Scientist: A phenylalanine sits on one helix of our target, UPF0355 protein SACOL0457 from Staphylococcus aureus, near a methionine and two leucines.

The target sequence is: MADITVVNDTGELYNVINQKKSEGYLESELTIISKSKLHLNDLHDSEISLISTSGTFSDRMTKLLTGEDGEHAVLSRYNLAPDELEKYKQLILDDKMLVVAVRDKSSHQEVHENNSAYEEIDITHFAEASKGPKA

The starting 77-residue minibinder is: SPPLLSVEEATRRMMEIVEEGARRYKKNPSLSERELRKEVGRRLKRVLIEGGYSEEDANFVDLLLFMLKQELRRIRQ

Predicted structure:
């Protein structure tokens, strides 16, 4: 299901991104996973997801949330066999980058309106300070 | 700078924001996913700032927005 490509540097990264687009993947279907945060201005305004797995705060929050480290938390979303997951985790820890492509059939088909936008008429009820059992 | 919120409390607040975004989308799938994620992202960053955390900690926002993106896809299916 997930199409995962391992790349070693940013030149390879852009080549793989372009190849995936030529295969019909939307930018929103592409995820770049790296250990360190990537500062790639070309991708700033794109819908491509950039995820870094390092960071003491992020590791603690992720472990609290999922019980796993950051690499596992991200990779577990792709239904990988356990040995594949461990392989990709080690590659990320070795400073390789992953380009993950997943077809999202619903994003290639326009979302059908089951309800009018009317139910979302007052965003302030959603975005306000705690209205419920928020901490 | 020392954080004003514990890691545990910041995580809980941020997760609630993500979950509210997903619930809002489930209730109205006509919402723009991109605009919803941008709004959620701003709220998540506000928790970090108010909690006294730095921009290095913003990597966690990217993870949560990725998780939200995956949940929105699941809802559409």
């Amino acid at each position: 299901m997930a199409d995962i490509t391992v790349v070693n540097d940013t030149g390879e990264l852009y080549n793989v991104i372009n190849q995936k687009k030529s295969e019909g993947y939307l930018e929103s279907e592409l995820t770049i996973i790296s250990k360190s945060k990537l500062h790639l201005n070309d991708l700033h305004d794109s819908e491509i997801s950039l995820i870094s797995t390092s960071g003491t705060f992020s590791d603690r929050m992720t472990k609290l949330l999922t019980g796993e480290d950051g690499e596992h938390a991200v990779l577990s979303r792709y239904n990988l066999a356990p040995d594949e997951l461990e392989k990709y985790k080690q590659l990320i820890l070795d400073d390789k980058m992953l380009v993950v492509a997943v077809r999202d059939k619903s994003s290639h088909q326009e979302v059908h309106e089951n309800n009018s936008a009317y139910e979302e008429i007052d965003i302030t009820h959603f975005a306000e300070a705690s209205k419920g059992p928020k901490a | 700078s020392p954080p004003l919120l514990s890691v545990e409390e910041a995580t809980r607040r941020m997760m609630e924001i993500v979950e509210e975004g997903a619930r809002r989308y489930k209730k109205n799938p006509s919402l723009s996913e991109r605009e919803l994620r941008k709004e959620v992202g701003r709220r998540l960053k506000r928790v970090l700032i108010e909690g006294g955390y730095s921009e290095e900690d913003a990597n966690f926002v990217d993870l949560l927005l990725f998780m939200l993106k995956q949940e929105l896809r699941r809802i559409r299916q």

Colleague: Structures and outcomes here are both computed, not measured. Each variant is compared with the parent, meaning the best design so far.

Scientist: Is R12K, in binder helix 1, predicted to strengthen or weaken binding?

Colleague: Neither; predicted binding stays about the same. The positive charge is retained, and neither version docks convincingly.

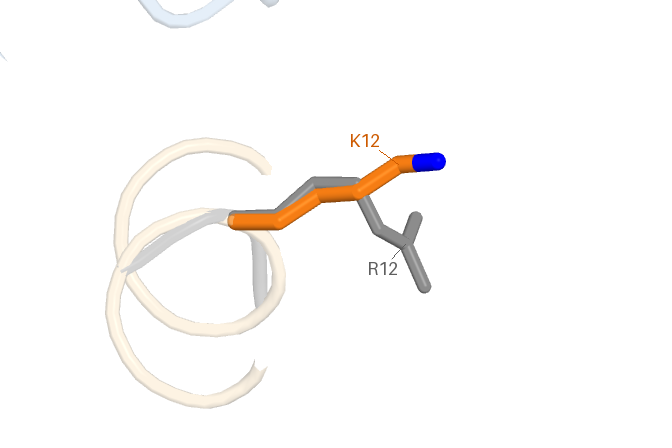
R12K, old binder overlaid on the new pose, shows the old side chain gray and the new orange, with no target residue (otherwise blue) close enough to draw. Only one of the repeated predictions is pictured each time, with dashes for its possible hydrogen bonds; the text counts only contacts that most of the models share.

Scientist: How does R24Y, also in helix 1, alter recognition?

Colleague: Predicted recognition is essentially unchanged. Trading charge for an aromatic ring leaves the binder's placement uncertain.

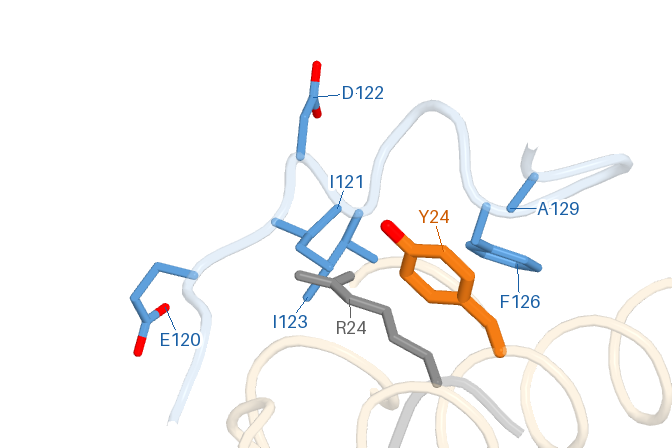
R24Y is shown with target I121, I123 and F126.

Scientist: Does R73Y, in helix 3, sacrifice binding strength?

Colleague: No, predicted strength is preserved, though there are still no reliable contacts to interpret.

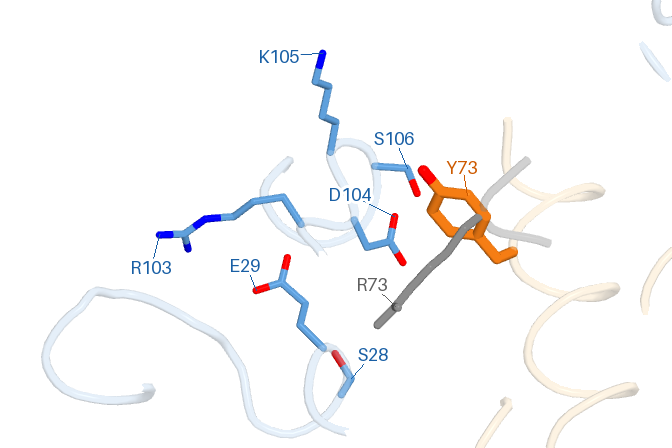
R73Y is shown with target S28, E29 and D104.

Scientist: Is F66D, in helix 3, enhancing, neutral or detrimental for affinity?

Colleague: Detrimental, as modelled. Replacing a ring with a carboxylate may remove useful hydrophobic surface, but neither pose is dependable enough to tell.

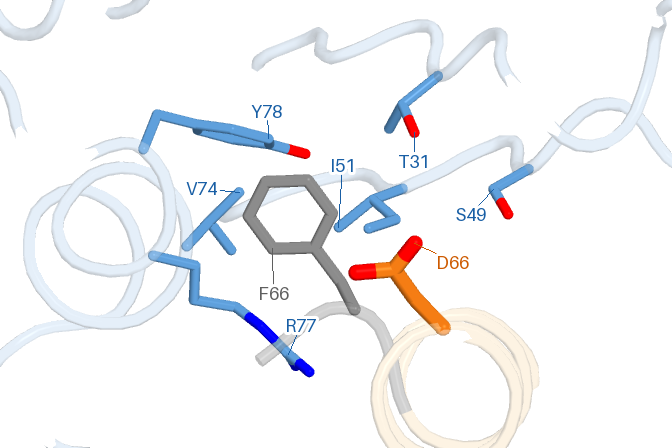
F66D is shown with target T31, I51, V74 and R77.

Scientist: Should V7I, in helix 1, strengthen or weaken binding?

Colleague: Neither; computed binding is about level. An extra methylene does not settle the docking.

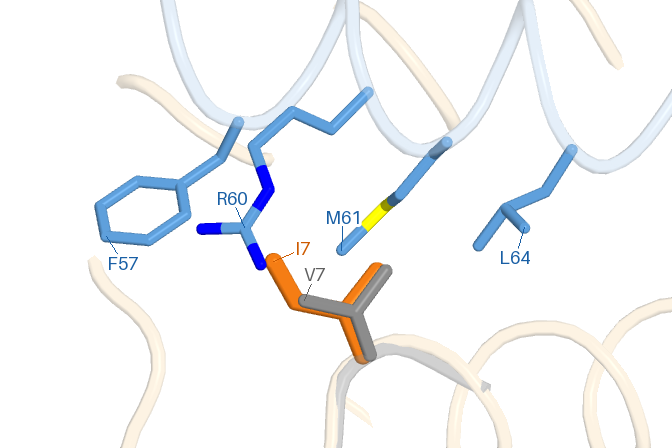
V7I is overlaid near target F57, R60, M61 and L64.

Scientist: What does M67D, in helix 3, do to recognition?

Colleague: Predicted recognition worsens. This position may prefer a nonpolar side chain, although no trustworthy contacts confirm that.

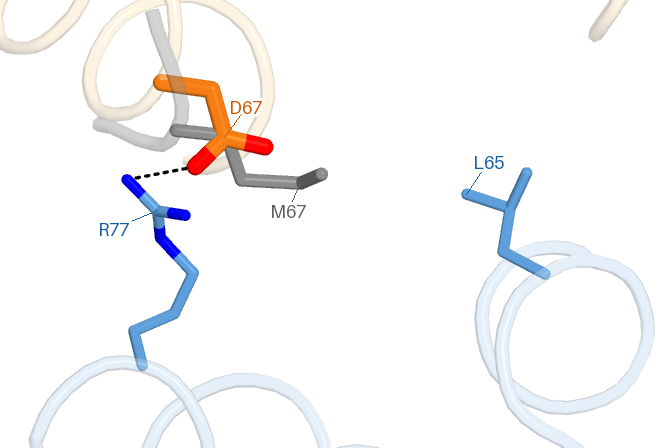
M67D is shown with target L65 and R77.

Scientist: Does M67F cost binding strength?

Colleague: No, predicted strength improves slightly. The methionine version has no reliable placement, whereas F67 rests against target L65 and R77. A rigid ring plausibly suits the leucine and the arginine's hydrocarbon stem. This variant replaces the starting design as parent.

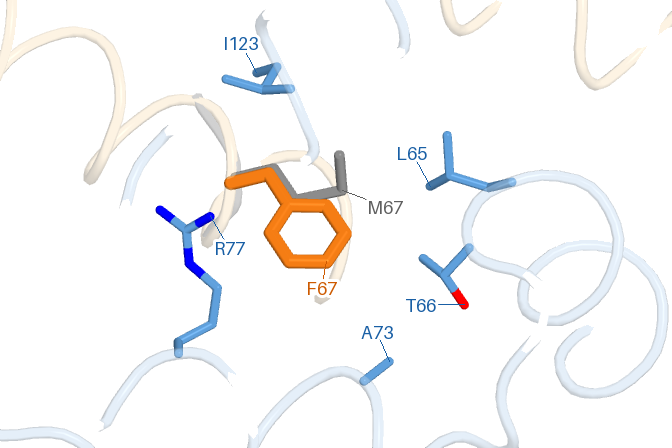
M67F is overlaid near target L65, A73, R77 and I123.

Scientist: How would you classify E19K, P29L and E35D together?

Colleague: Enhancing for predicted affinity. In helix 1, K19 reaches target I123, where E19 had no lasting partner. Binder positions 29, in a loop, and 35, in helix 2, make no consistent contact before or after, and binder R34 loses its salt bridge to target E47. No single mutation can take the credit, and all three enter the parent.

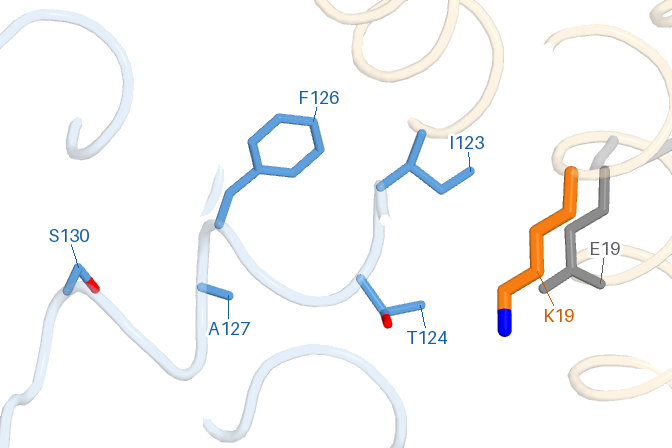
E19K is shown with target I123, F126 and A127.

Scientist: Is A58F, in helix 3, expected to strengthen or weaken binding?

Colleague: It is predicted to strengthen it greatly. The alanine only grazes target K37 and S58, and the phenylalanine has no persistent partner, so direct contacts do not explain the gain.

Nearby hydrogen bonds rearrange. Binder E56 now bonds to target T56, and binder D57 to the backbone of target T56 and S58. Bonds from the backbone of binder D57 and F60 to target S58 disappear, as does the one from binder N59 to target S52. The ring may act indirectly, by reseating this end of the helix. A58F is kept.

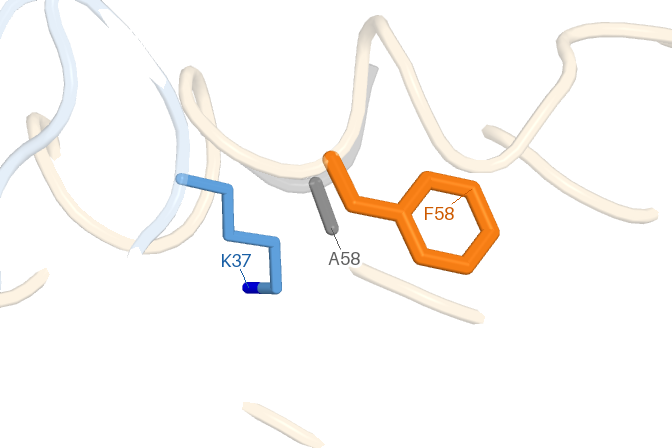
A58F is shown with target K37.

Scientist: How does E16M, in helix 1, affect recognition?

Colleague: Modelled recognition stays about the same. Neither side chain engages the target steadily. Binder E8 and R12 gain packing against target F126, and binder T11 against target L65, while binder N59 loses packing with target S52. The parent stays.

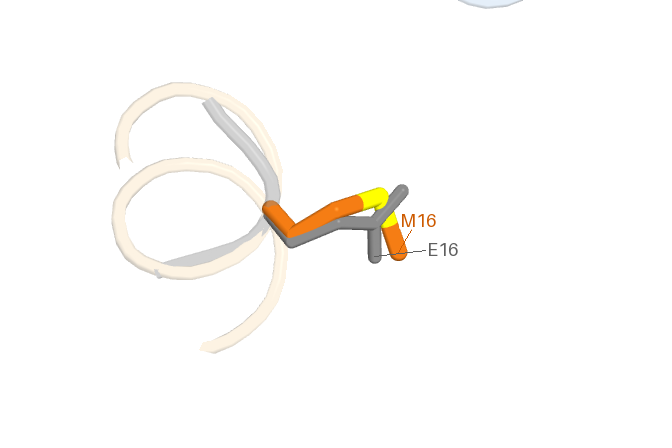
E16M is overlaid, with no target residue close enough to draw.

Scientist: Does F60S, in helix 3, give up binding strength?

Colleague: No, predicted strength improves. Binder F60 lies against target S58, M61, T62 and L65. The serine touches target F57, S58 and M61 and hydrogen-bonds to the S58 backbone.

The pose also shifts. Binder A10 meets target F57, and binder T11 meets target M61 and L65, while binder P3 leaves F57 and binder V7 and L48 leave M61. A smaller residue probably lets the helices settle differently around this hydrophobic patch. F60S joins the parent.

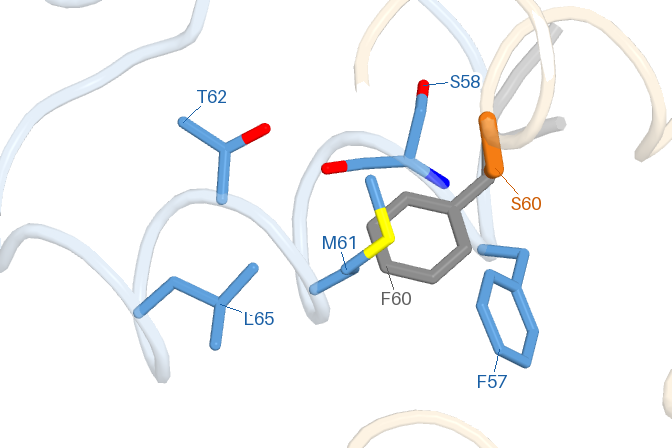
F60S is shown with target F57, S58, M61, T62 and L65.

Scientist: Is E8Y, in helix 1, enhancing, neutral or detrimental?

Colleague: Neutral for predicted affinity. Tyrosine keeps the glutamate's contact with target L64, adds S130 and K134, and hydrogen-bonds to the backbone of S130, K131 and G132. Binder R12 and M15 gain packing too. However, binder S60 loses its hydrogen bond, and the salt bridges from binder R37 and R73 to target E47 and D104, respectively, break. Gains and losses may cancel, and the parent stays.

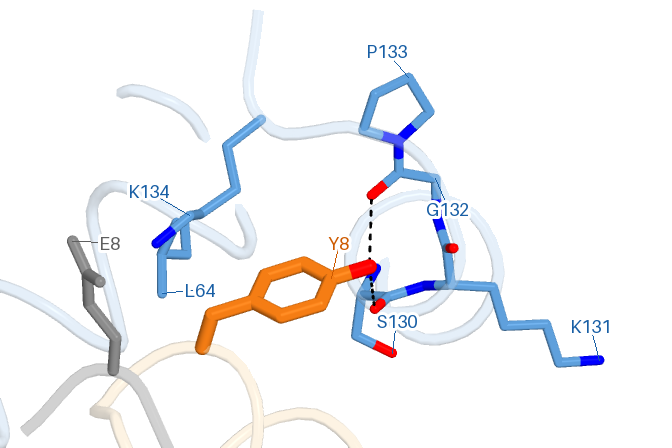
E8Y is shown with target L64 and S130 through K134.

Scientist: Would S60W strengthen or weaken binding?

Colleague: It is predicted to weaken it greatly. The serine's fit against target F57, S58 and M61 gives way to uncertain docking. Tryptophan is probably too bulky, consistent with serine outperforming phenylalanine here.

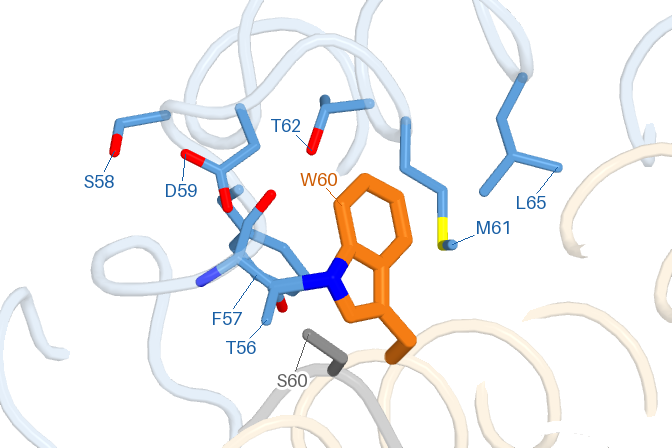
S60W is shown with target F57, S58, M61 and T62.

Scientist: How do V7E, S60F and L63I together alter recognition?

Colleague: Predicted recognition worsens sharply. Binder E7 keeps valine's contacts with target F57 and R60, adding M61 and a salt bridge to R60. Binder F60 returns to target T62 and L65, and position 63, in helix 3, moves from target M61 to V74.

In the shifted pose, binder T11 and R12 reach target P133, but binder A10 and M14 lose target F57, and T11 loses target M61. Restored bulk at position 60 may contribute, though its share cannot be separated.

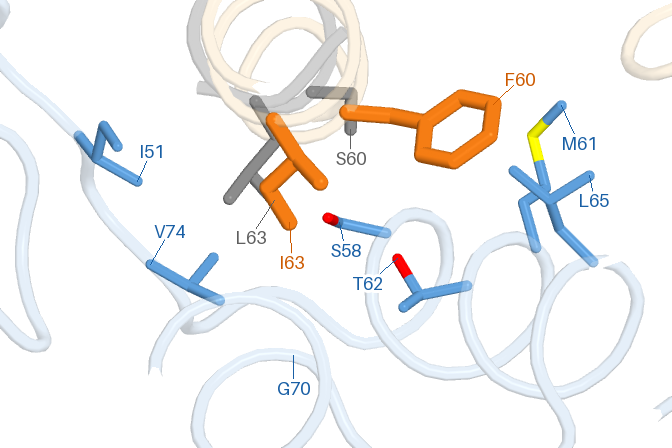
S60F and L63I are shown with target S58, M61, L65 and V74.

Scientist: Does combining V7E, N59D and F67Y sacrifice strength?

Colleague: Yes, a great deal of predicted strength is lost. Binder E7 again pairs with target R60. In helix 3, N59 hydrogen-bonds to target S52, S58 and the backbone of S52 and S54; D59 bonds only with S58. Aspartate lacks the amide's hydrogen-bond donor, which may matter here.

Binder Y67 keeps target R77, bonds to the A73 backbone, and exchanges I123 for F126. Binder M14 also loses target F57. Both poorly performing combinations contain V7E, but neither isolates it.

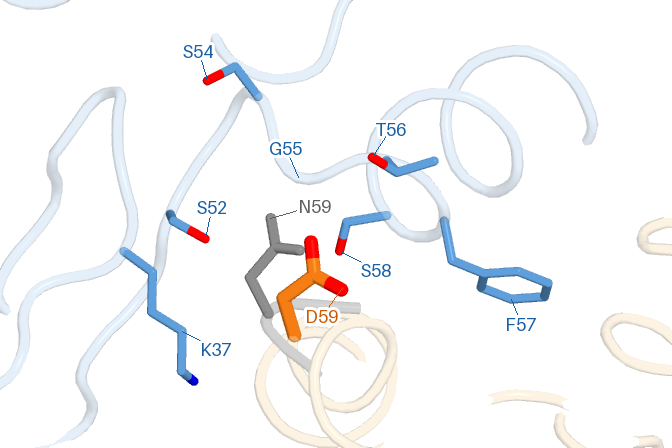
N59D is shown with target S52, S54, G55 and S58.

Scientist: How would you classify K19E?

Colleague: Neutral for computed affinity. In this parent, K19 touches target A127 and bonds to the F126 backbone, while glutamate holds neither. Binder S60 loses its hydrogen bond, but binder T11 gains target L64, and binder R34 forms a salt bridge with target D45. The lysine stays, although it appears dispensable.

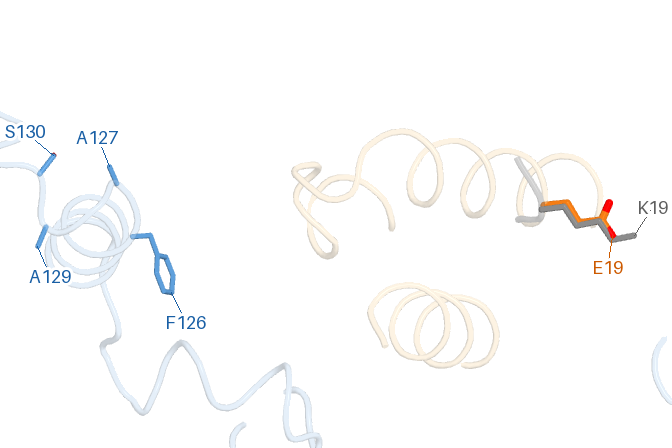
K19E is shown with target F126, A127, A129 and S130.

Scientist: Is L48K, in helix 2, predicted to strengthen or weaken binding?

Colleague: It is predicted to weaken it severely. Leucine nestles against target F57, and with lysine the binder has no dependable pose. A charge is probably costly beside that ring, and might also disturb the binder's own packing.

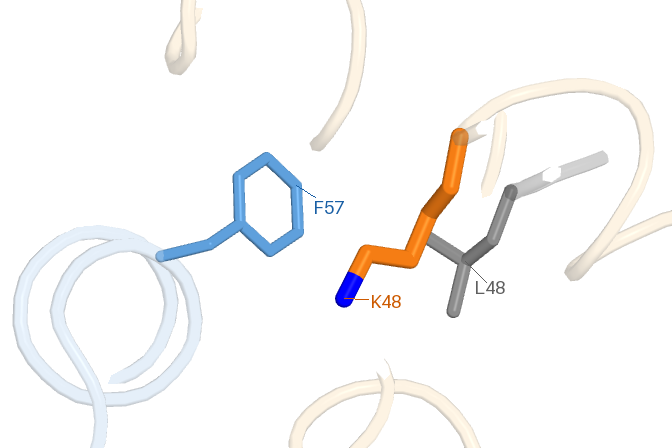
L48K is shown with target F57.

Scientist: Which design comes out best overall?

Colleague: The parent carrying E19K, P29L, E35D, A58F, F60S and M67F. It is predicted to bind far better than the start, with a confidently modelled interface.

Its sequence is: SPPLLSVEEATRRMMEIVKEGARRYKKNLSLSERDLRKEVGRRLKRVLIEGGYSEEDFNSVDLLLFFLKQELRRIRQ

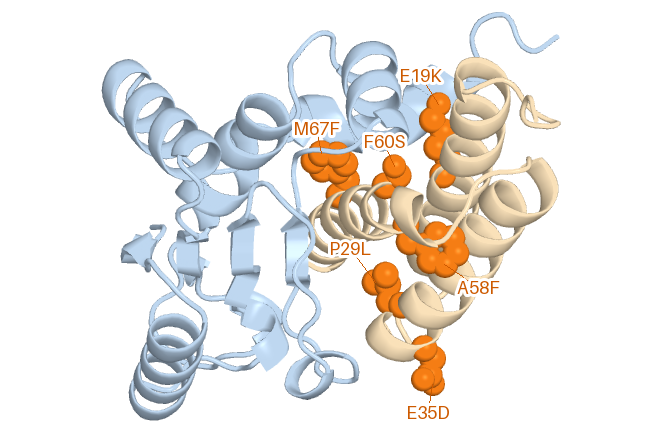
The final complex shows the target pale blue, the binder pale orange, and side chains that differ from the start as orange spheres.

Scientist: What does this target want from a binder?

Colleague: The predictions favor mostly nonpolar cover for target F57, from binder V7, A10, M14, L48 and Y53, and for target M61 and L65, from binder T11, M15, L63 and L64. They favor a small residue at binder position 60, probably for its size, since its hydrogen bond can disappear without a net penalty. Phenylalanine at binder position 58 helps greatly, apparently indirectly.

Aromatic rings suit binder positions 66 and 67: F66 lies on target T31, I51, V74 and R77, and F67 on A73, R77 and I123. Polar contacts surround this core. Binder N59 bonds to target serines, and salt bridges join binder R34 and R37 to target E47, binder D62 to target K37, and binder R73 and R76 to target D104, though their individual importance is unresolved.

The predictions disfavor lysine at binder position 48, aspartate at 66 or 67, and bulky rings at 60. They also caution against trading away the packing around target F57 and M61 for new contacts elsewhere.